Designing a minibinder against a bacterial Hpt domain

The target is a bacterial Hpt domain protein, from a family known for relaying phosphoryl groups in signalling. Its binding site is mostly helical, with a hydrophobic patch bordered by acidic and basic side chains.

Target sequence: MESLEGQEAGNVARPARLEELEAQFDRDMAKELVSAYLEDTADVMEKMQESIFNRDGKSLKSHAHMLKGASRIVVAQELEGLCKEMEEYSLGANWLKAEALFEKLNRAFQELVEYLRQYLK

The starting binder, 71 residues long: MTILEKSLIALEKAVEIIKQSPELSDDDRAAAAFLYKIFGRAYEKVKATGDPELEKKFKEALEASKKLVFQ

A model of the two together, with the target as the first chain:
């Protein structure tokens, strides 16, 4: 009975909506973009963590902005939103919130990376 | 169609999408910057093919995207 609504079911949100990427760029190009994502973001968590440790708001904003743009391209909406929030904390110098957000952001990133790697297999 | 020819089509499509935006948001600029970097690398492969028509079209599209993203 649909009244139990799959809307509330424990459906795990996909880390990226790759079907939308394929609709926009076809499948071959989508795979190239995903491969480029993985290559270009390989060091970003380390760089962000270093920026937070050094209280370097300019560097933190720069890394979050790049990851936001890359994540938007592969339609990784959760990670894109977390990057946008991190940009806000970099501007406001709210380092306690930036540290807490980084834990969530890194977890979302690792889930996305695994998902994208499976897509490329 | 080769992946480089598909890349040119994708780049040209991205340029058209950016041109049609009434105002390019910061989120859109971040996304466009990522694409520009990827297509810059693709252009290096295009130069290696020795196909002057593809090289010219790719260069023109890449320059158009640069003007829209990084004015």
């Amino acid at each position: 009975m649909e009244s139990l609504e799959g809307q509330e079911a424990g459906n795990v949100a996909r880390p990226a909506r790759l079907e939308e990427l394929e609709a926009q760029f076809d499948r071959d190009m989508a795979k190239e973009l995903v491969s480029a994502y993985l290559e270009d973001t390989a060091d970003v968590m380390e760089k962000m963590q270093e920026s937070i440790f050094n209280r370097d708001g300019k560097s933190l904003k720069s890394h979050a902005h790049m990851l936001k743009g890359a994540s938007r391209i592969v339609v990784a909406q959760e990670l894109e939103g977390l990057c946008k929030e991190m940009e806000e904390y970099s501007l406001g110098a709210n380092w306690l919130k930036a540290e807490a957000l980084f834990e969530k952001l890194n977890r979302a990133f690792q889930e996305l990376v695994e998902y994208l790697r499976q897509y490329l297999k | 169609m080769t992946i480089l020819e598909k890349s040119l089509i994708a780049l040209e499509k991205a340029v058209e999408i950016i041109k049609q935006s009434p105002e390019l948001s910061d989120d859109d600029r971040a996304a466009a910057a990522f694409l520009y970097k990827i297509f810059g690398r693709a252009y290096e492969k295009v130069k290696a093919t020795g196909d002057p028509e593809l090289e010219k079209k790719f260069k023109e599209a890449l320059e158009a995207s640069k003007k829209l993203v990084f004015q």

All structures and outcomes here are computed, and experiments might tell a different story.

Binder helix 1 begins against the target stretch from Q24 to E32, while helix 2 lies across target L33 to D40 and H65 to I73. Each mutant is made from, and compared with, the best design so far, called the reference. Mutations are always in the binder.

1. Problem: What does F34->W, a larger aromatic ring on helix 2, do? Solution: Predicted binding is about the same, so the starting design remains the reference. F34 rests against target Y37, D40, A70 and I73. Tryptophan fills the same area, reaches target A36 and M66, and forms a hydrogen bond with D40. The site appears to have room for it, though the added contacts bring no clear gain.

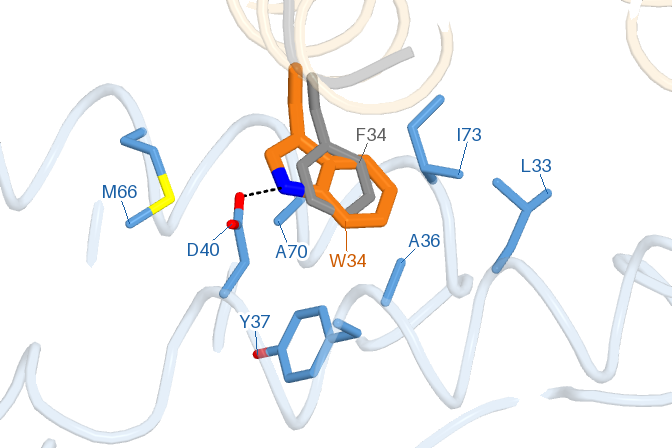
F34->W, with the old side chain gray, the new one orange, and target residues including Y37, D40 and I73 blue. Only one of the repeated predictions is pictured each time, with dashes for its possible hydrogen bonds; the discussion ignores those that don't recur across predictions.

2. Problem: How does a flexible side chain fare there, in F34->M? Solution: It is predicted to diminish binding sharply. Methionine touches target M66 and G69 but gives up Y37. Binder A31 also loses target I73, and binder K37 loses its salt bridge to target D40. A rigid ring may seat this helix better than a flexible chain.

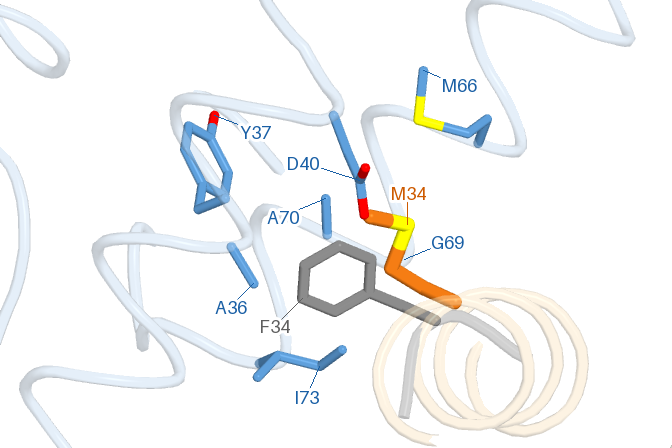
F34->M among target Y37, D40, M66, G69 and I73.

3. Problem: And a branched one, F34->L? Solution: Predicted binding is far weaker. No reliable bound arrangement emerges, so the fate of the ring's contacts is unknown. Taken with methionine, the result suggests that hydrophobicity alone is insufficient at position 34, and that a broad aromatic face matters.

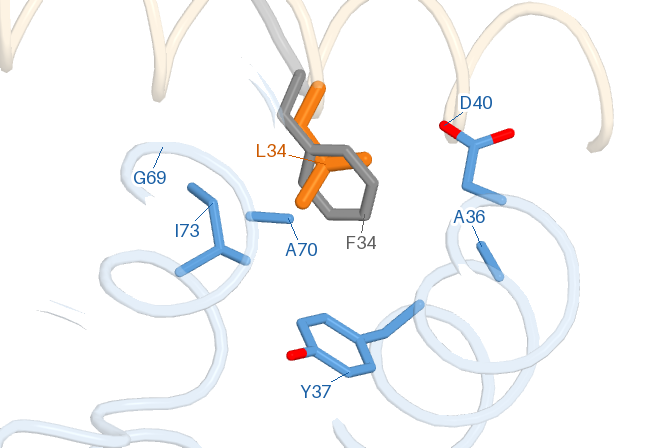
F34->L near target Y37, D40, A70 and I73.

4. Problem: What follows from A31->Y + K37->E + R41->V, all on helix 2? Solution: The combination is computed to be highly unfavorable, and its placement on the target is uncertain. In the reference, A31 sits against target R72 and I73, while K37 and R41 form salt bridges with target D40. Tyrosine could crowd its neighbours, and the other mutations remove positive charge and put an acid near D40. Their separate effects are unknown.

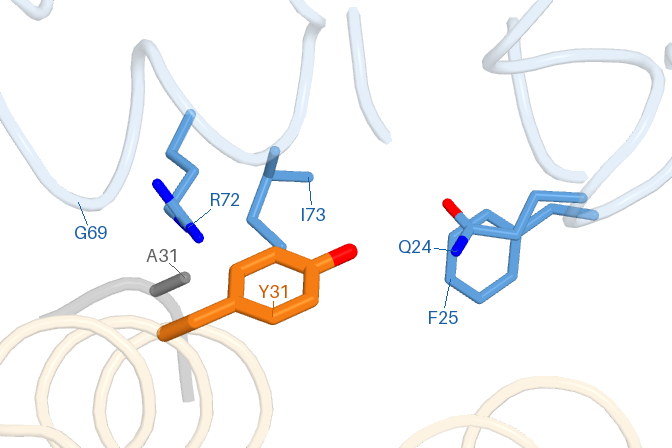
A31->Y, laid onto the reference pose, near target G69, R72 and I73.

5. Problem: How does F34->Q + L35->Y + K37->L compare? Solution: This mutant is predicted to bind much more weakly, with no dependable model of the complex. A polar amide replaces the ring at 34, a larger side chain replaces the leucine against target I73, and the charge paired with target D40 disappears. Any of these could contribute.

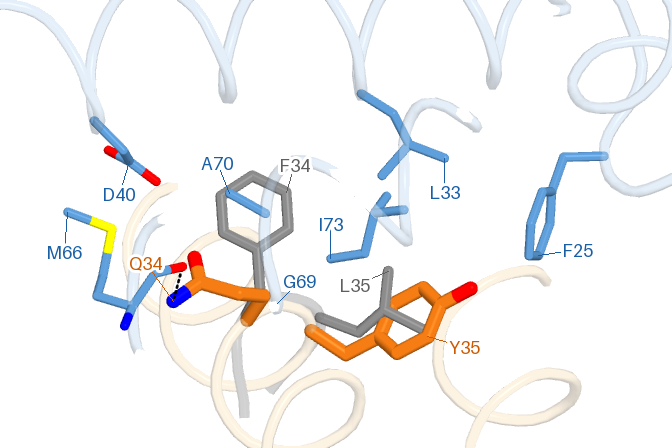
F34->Q + L35->Y with target F25, L33, D40 and I73.

6. Problem: What does an acid on helix 1, I17->E, change? Solution: Predicted binding hardly moves, and the mutation is not kept. I17 only grazes target Q24, and glutamate finds no lasting partner. Binder I3 gains contact with target M29, while binder K13 loses its hydrogen bond to the Q24 backbone. Position 17 seems peripheral.

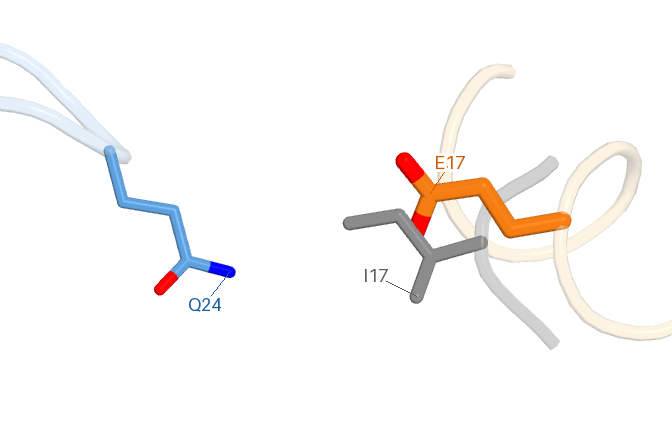
I17->E beside target Q24.

7. Problem: Where does A31->S + F34->M + L35->W stand? Solution: It is inferior by the score. S31 trades alanine's packing for a hydrogen bond to target R72, and W35 extends from target I73 to F25 and L33. M34 again lacks contact with target Y37, and binder K37 again loses its salt bridge. The setback is smaller than with F34->M alone, so the other mutations together may partly compensate.

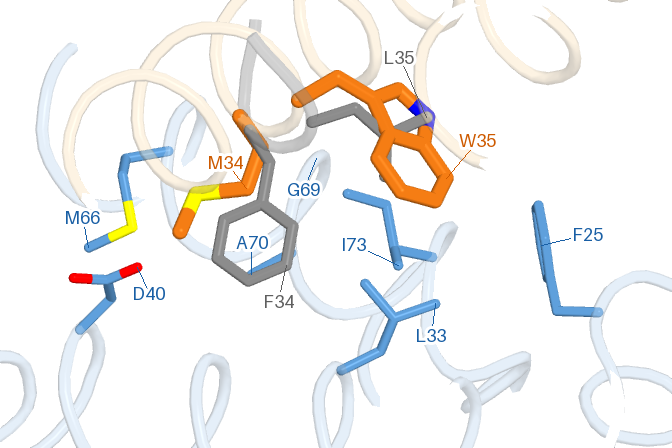
F34->M + L35->W with target F25, L33, M66 and I73.

8. Problem: What is the effect of A10->L + D27->Q + A30->E, spanning helices 1 and 2? Solution: Predicted binding is much weaker, and the binder cannot be placed with confidence. In the reference, A10 lies against target F25 and M29, A30 meets target H65, and D27 pairs with target K68 and K84. Neutralizing D27 and enlarging the alanines are both plausible costs.

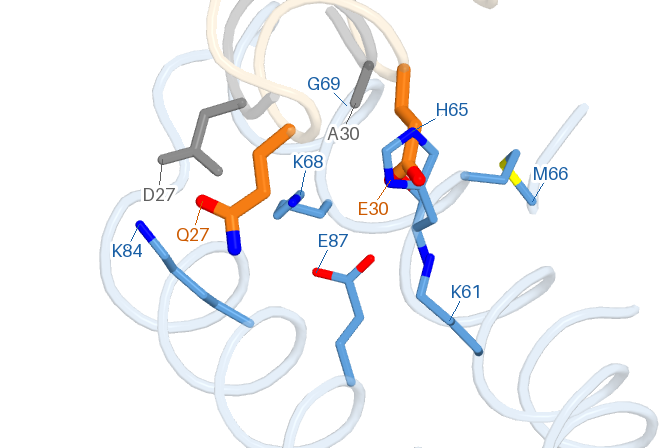
D27->Q + A30->E, laid onto the reference pose, near target H65, K68 and K84.

9. Problem: What happens with F39->D on helix 2? Solution: It is predicted to diminish binding greatly. F39 merely brushes target M29, and aspartate makes no stable contact. Salt bridges even appear from binder D27 to target R72 and from binder R41 to target E39, so the contacts do not explain the loss. Perhaps F39 supports the binder's own hydrophobic core, where a charge would be costly.

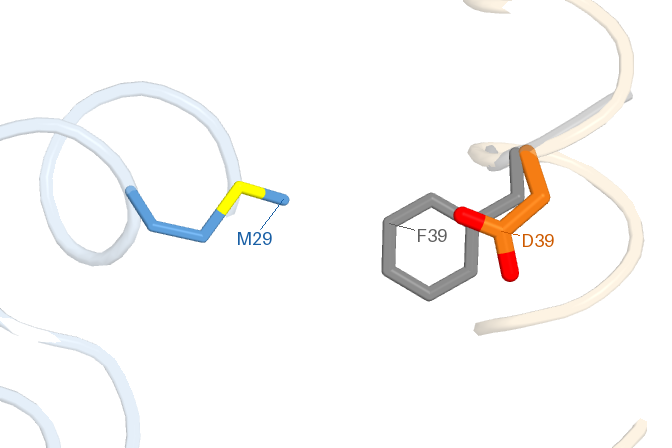
F39->D near target M29.

10. Problem: What does K37->L do on its own? Solution: The mutation is computed to be strongly unfavorable. Lysine forms a salt bridge with target D40, whereas leucine scarcely reaches that residue and cannot complement its charge. The pairing appears important in the starting design.

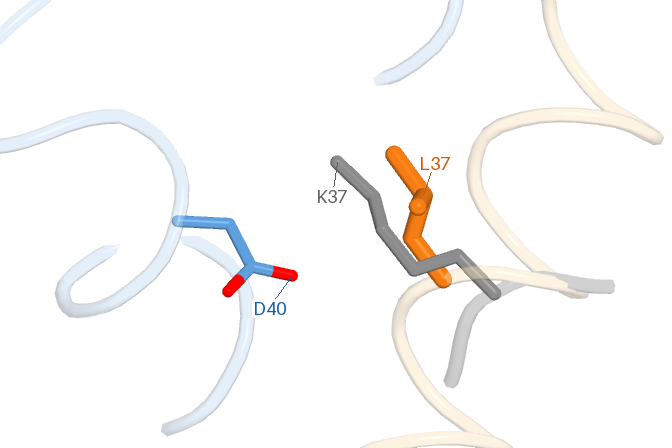
K37->L beside target D40.

11. Problem: How does A33->E, an acid on helix 2, fare? Solution: It is predicted to boost binding, and this mutant becomes the reference. A33 has no consistent target partner, but the longer glutamate forms a hydrogen bond with target H65. Binder I3 also picks up target M29. The likely benefit is a polar contact at a distance that alanine cannot span.

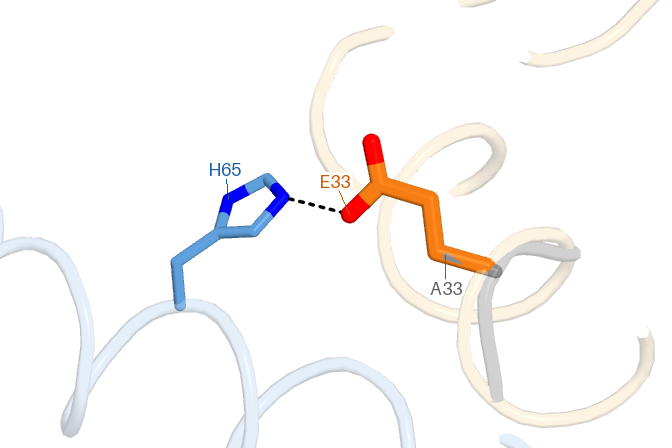
A33->E beside target H65.

12. Problem: With E33 in place, what does F34->W do? Solution: Predicted binding is again essentially unchanged, and the reference keeps F34. Tryptophan adds target A36 and M66 and the hydrogen bond to D40, while binder I38 loses contact with target L33. These gains and losses may balance.

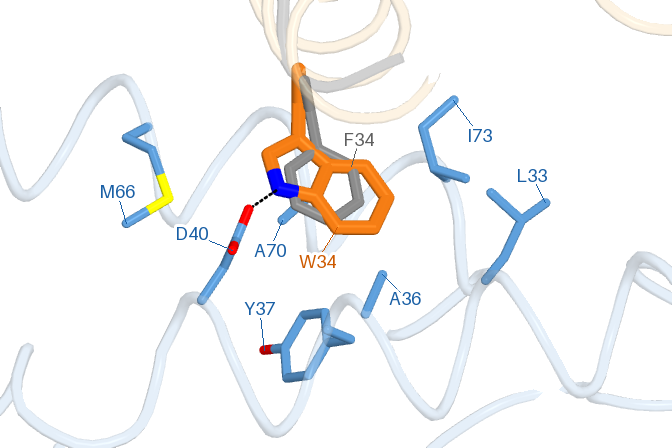
F34->W among target L33, A36, Y37, D40 and M66.

13. Problem: What comes of A14->V + F34->W + I38->V? Solution: The mutant is predicted to bind more tightly, and all three mutations join E33 in the new reference. On helix 1, V14 reaches target F25, which alanine did not engage. W34 hydrogen-bonds to target D40 and lies against A36, Y37, A70 and I73. The shorter V38 keeps target A36 but releases L33, and binder A31 gains target G69. Since F34->W alone is neutral, one or both valines probably contribute, perhaps through added hydrophobic contact or by making room for tryptophan.

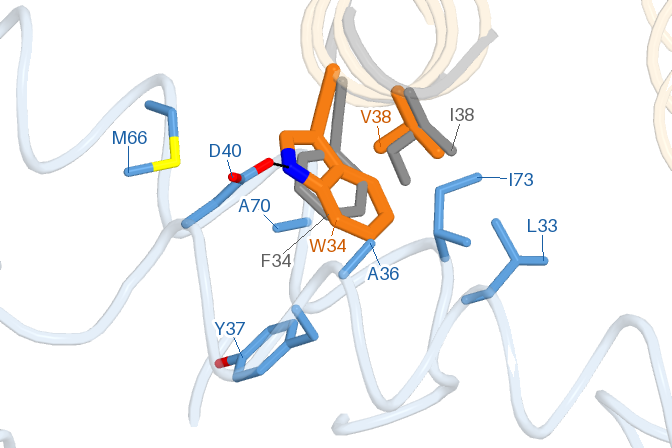
F34->W + I38->V with target L33, A36, Y37 and D40.

14. Problem: How does I3->Y + D27->K + A30->T compare with this reference? Solution: It is far inferior by the score. Y3 keeps target E32 but loses target D28, and T30 spreads from target H65 to K68 and G69. K27 gives up the salt bridges to target K68 and K84 and sits beside the positive R72. Binder K6 and D26 lose salt bridges too. Charge reversal against a basic patch is a likely cost, though it is not tested alone.

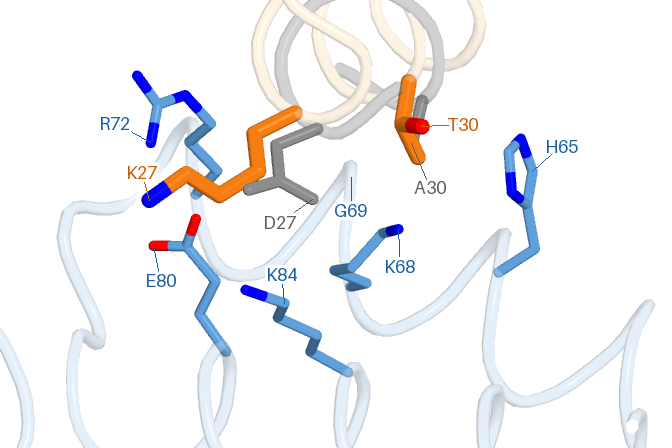
D27->K + A30->T with target H65, K68, R72 and K84.

15. Problem: What about A10->L + A30->S + E33->F? Solution: Predicted binding is far weaker. L10 retains target F25 and M29, yet binder V14 loses F25 and binder K13 loses the target Q24 backbone, as if helix 1 were nudged away. S30 adds a hydrogen bond to the backbone of target G69, but F33 forfeits the one to target H65, and binder D27 packs less against target K68. No single mutation can be assigned the loss.

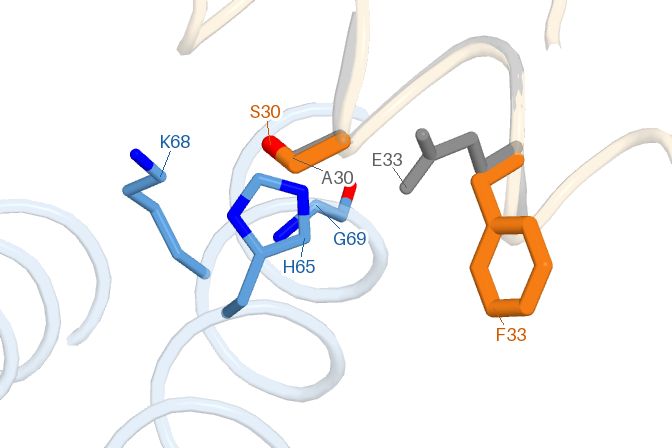
A30->S + E33->F with target H65, K68 and G69.

16. Problem: What results from D26->T + D27->E + D28->E at the start of helix 2? Solution: The set is computed to be roughly neutral and is not carried forward. T26 replaces a salt bridge to target K68 with a hydrogen bond and removes a negative charge near target E87. E27 preserves the bridges to target K68 and K84 and avoids the close approach to E80. E28 loses its bridge to target R72. Reduced repulsion may offset reduced attraction.

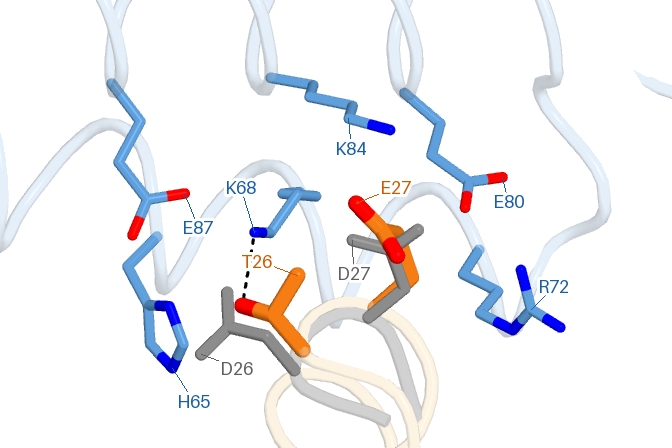
D26->T + D27->E with target K68, E80, K84 and E87.

17. Problem: What does A30->Y do by itself? Solution: The mutant is predicted to bind more weakly. Tyrosine contacts target H65, as alanine does, and gains no further partner. Binder D26 loses its salt bridge to target K68, along with its proximity to E87, and binder D27 no longer packs against target K84. The bulky ring probably displaces these neighbouring acids.

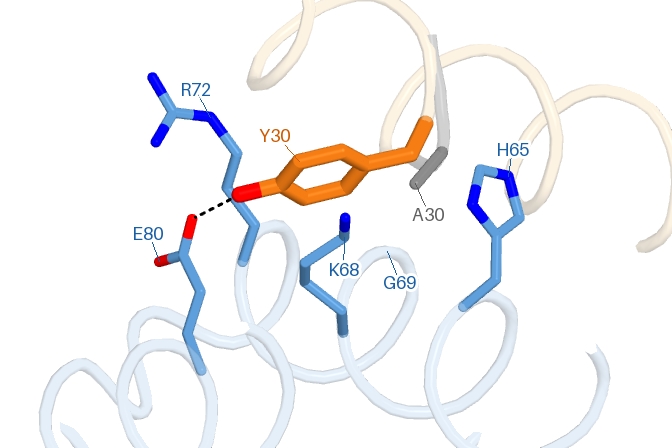
A30->Y near target H65, K68 and G69.

The best design is mutant 13, which carries A14->V + A33->E + F34->W + I38->V relative to the start. Its predicted binding is far stronger than that of the starting binder, and its interface is modelled with confidence.

Final sequence: MTILEKSLIALEKVVEIIKQSPELSDDDRAAAEWLYKVFGRAYEKVKATGDPELEKKFKEALEASKKLVFQ

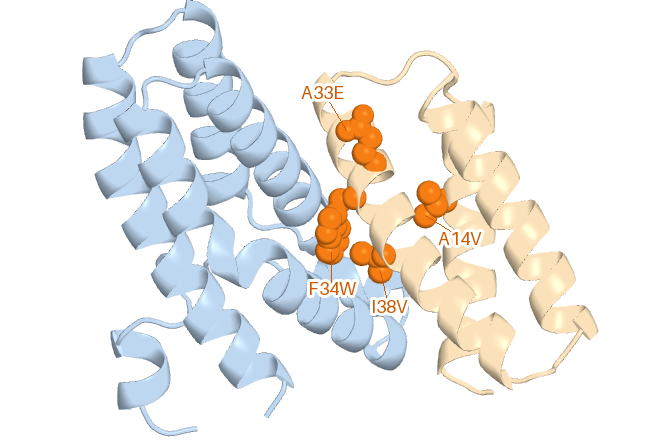
The final complex, with the target pale blue, the binder pale orange, and side chains that differ from the start as orange spheres.

What does this target want from a binder? At the centre, the predictions favor an aromatic residue at binder position 34, either F or W, against target Y37, A70 and I73. Hydrophobic residues at 35 and 38 flank it, while A10 and V14 cover target F25 from helix 1. The benefit of V14 and V38 is seen only in combination with W34.

Around that centre, the predictions favor complementary polar groups: glutamate at 33 for target H65, an acid at 27 for target K68 and K84, and positive residues near target D40. Binder R41 supplies that salt bridge in the final model. K37 no longer shows one, but its replacement is costly in the starting design, which argues for keeping it.

The predictions disfavor methionine or leucine at 34, leucine at 37, tyrosine in place of the small A30, and aspartate at 39, even though F39 hardly meets the target. Enlarging A10 or A31 and removing the negative charge at 27 also look risky, although that evidence comes only from combined mutations.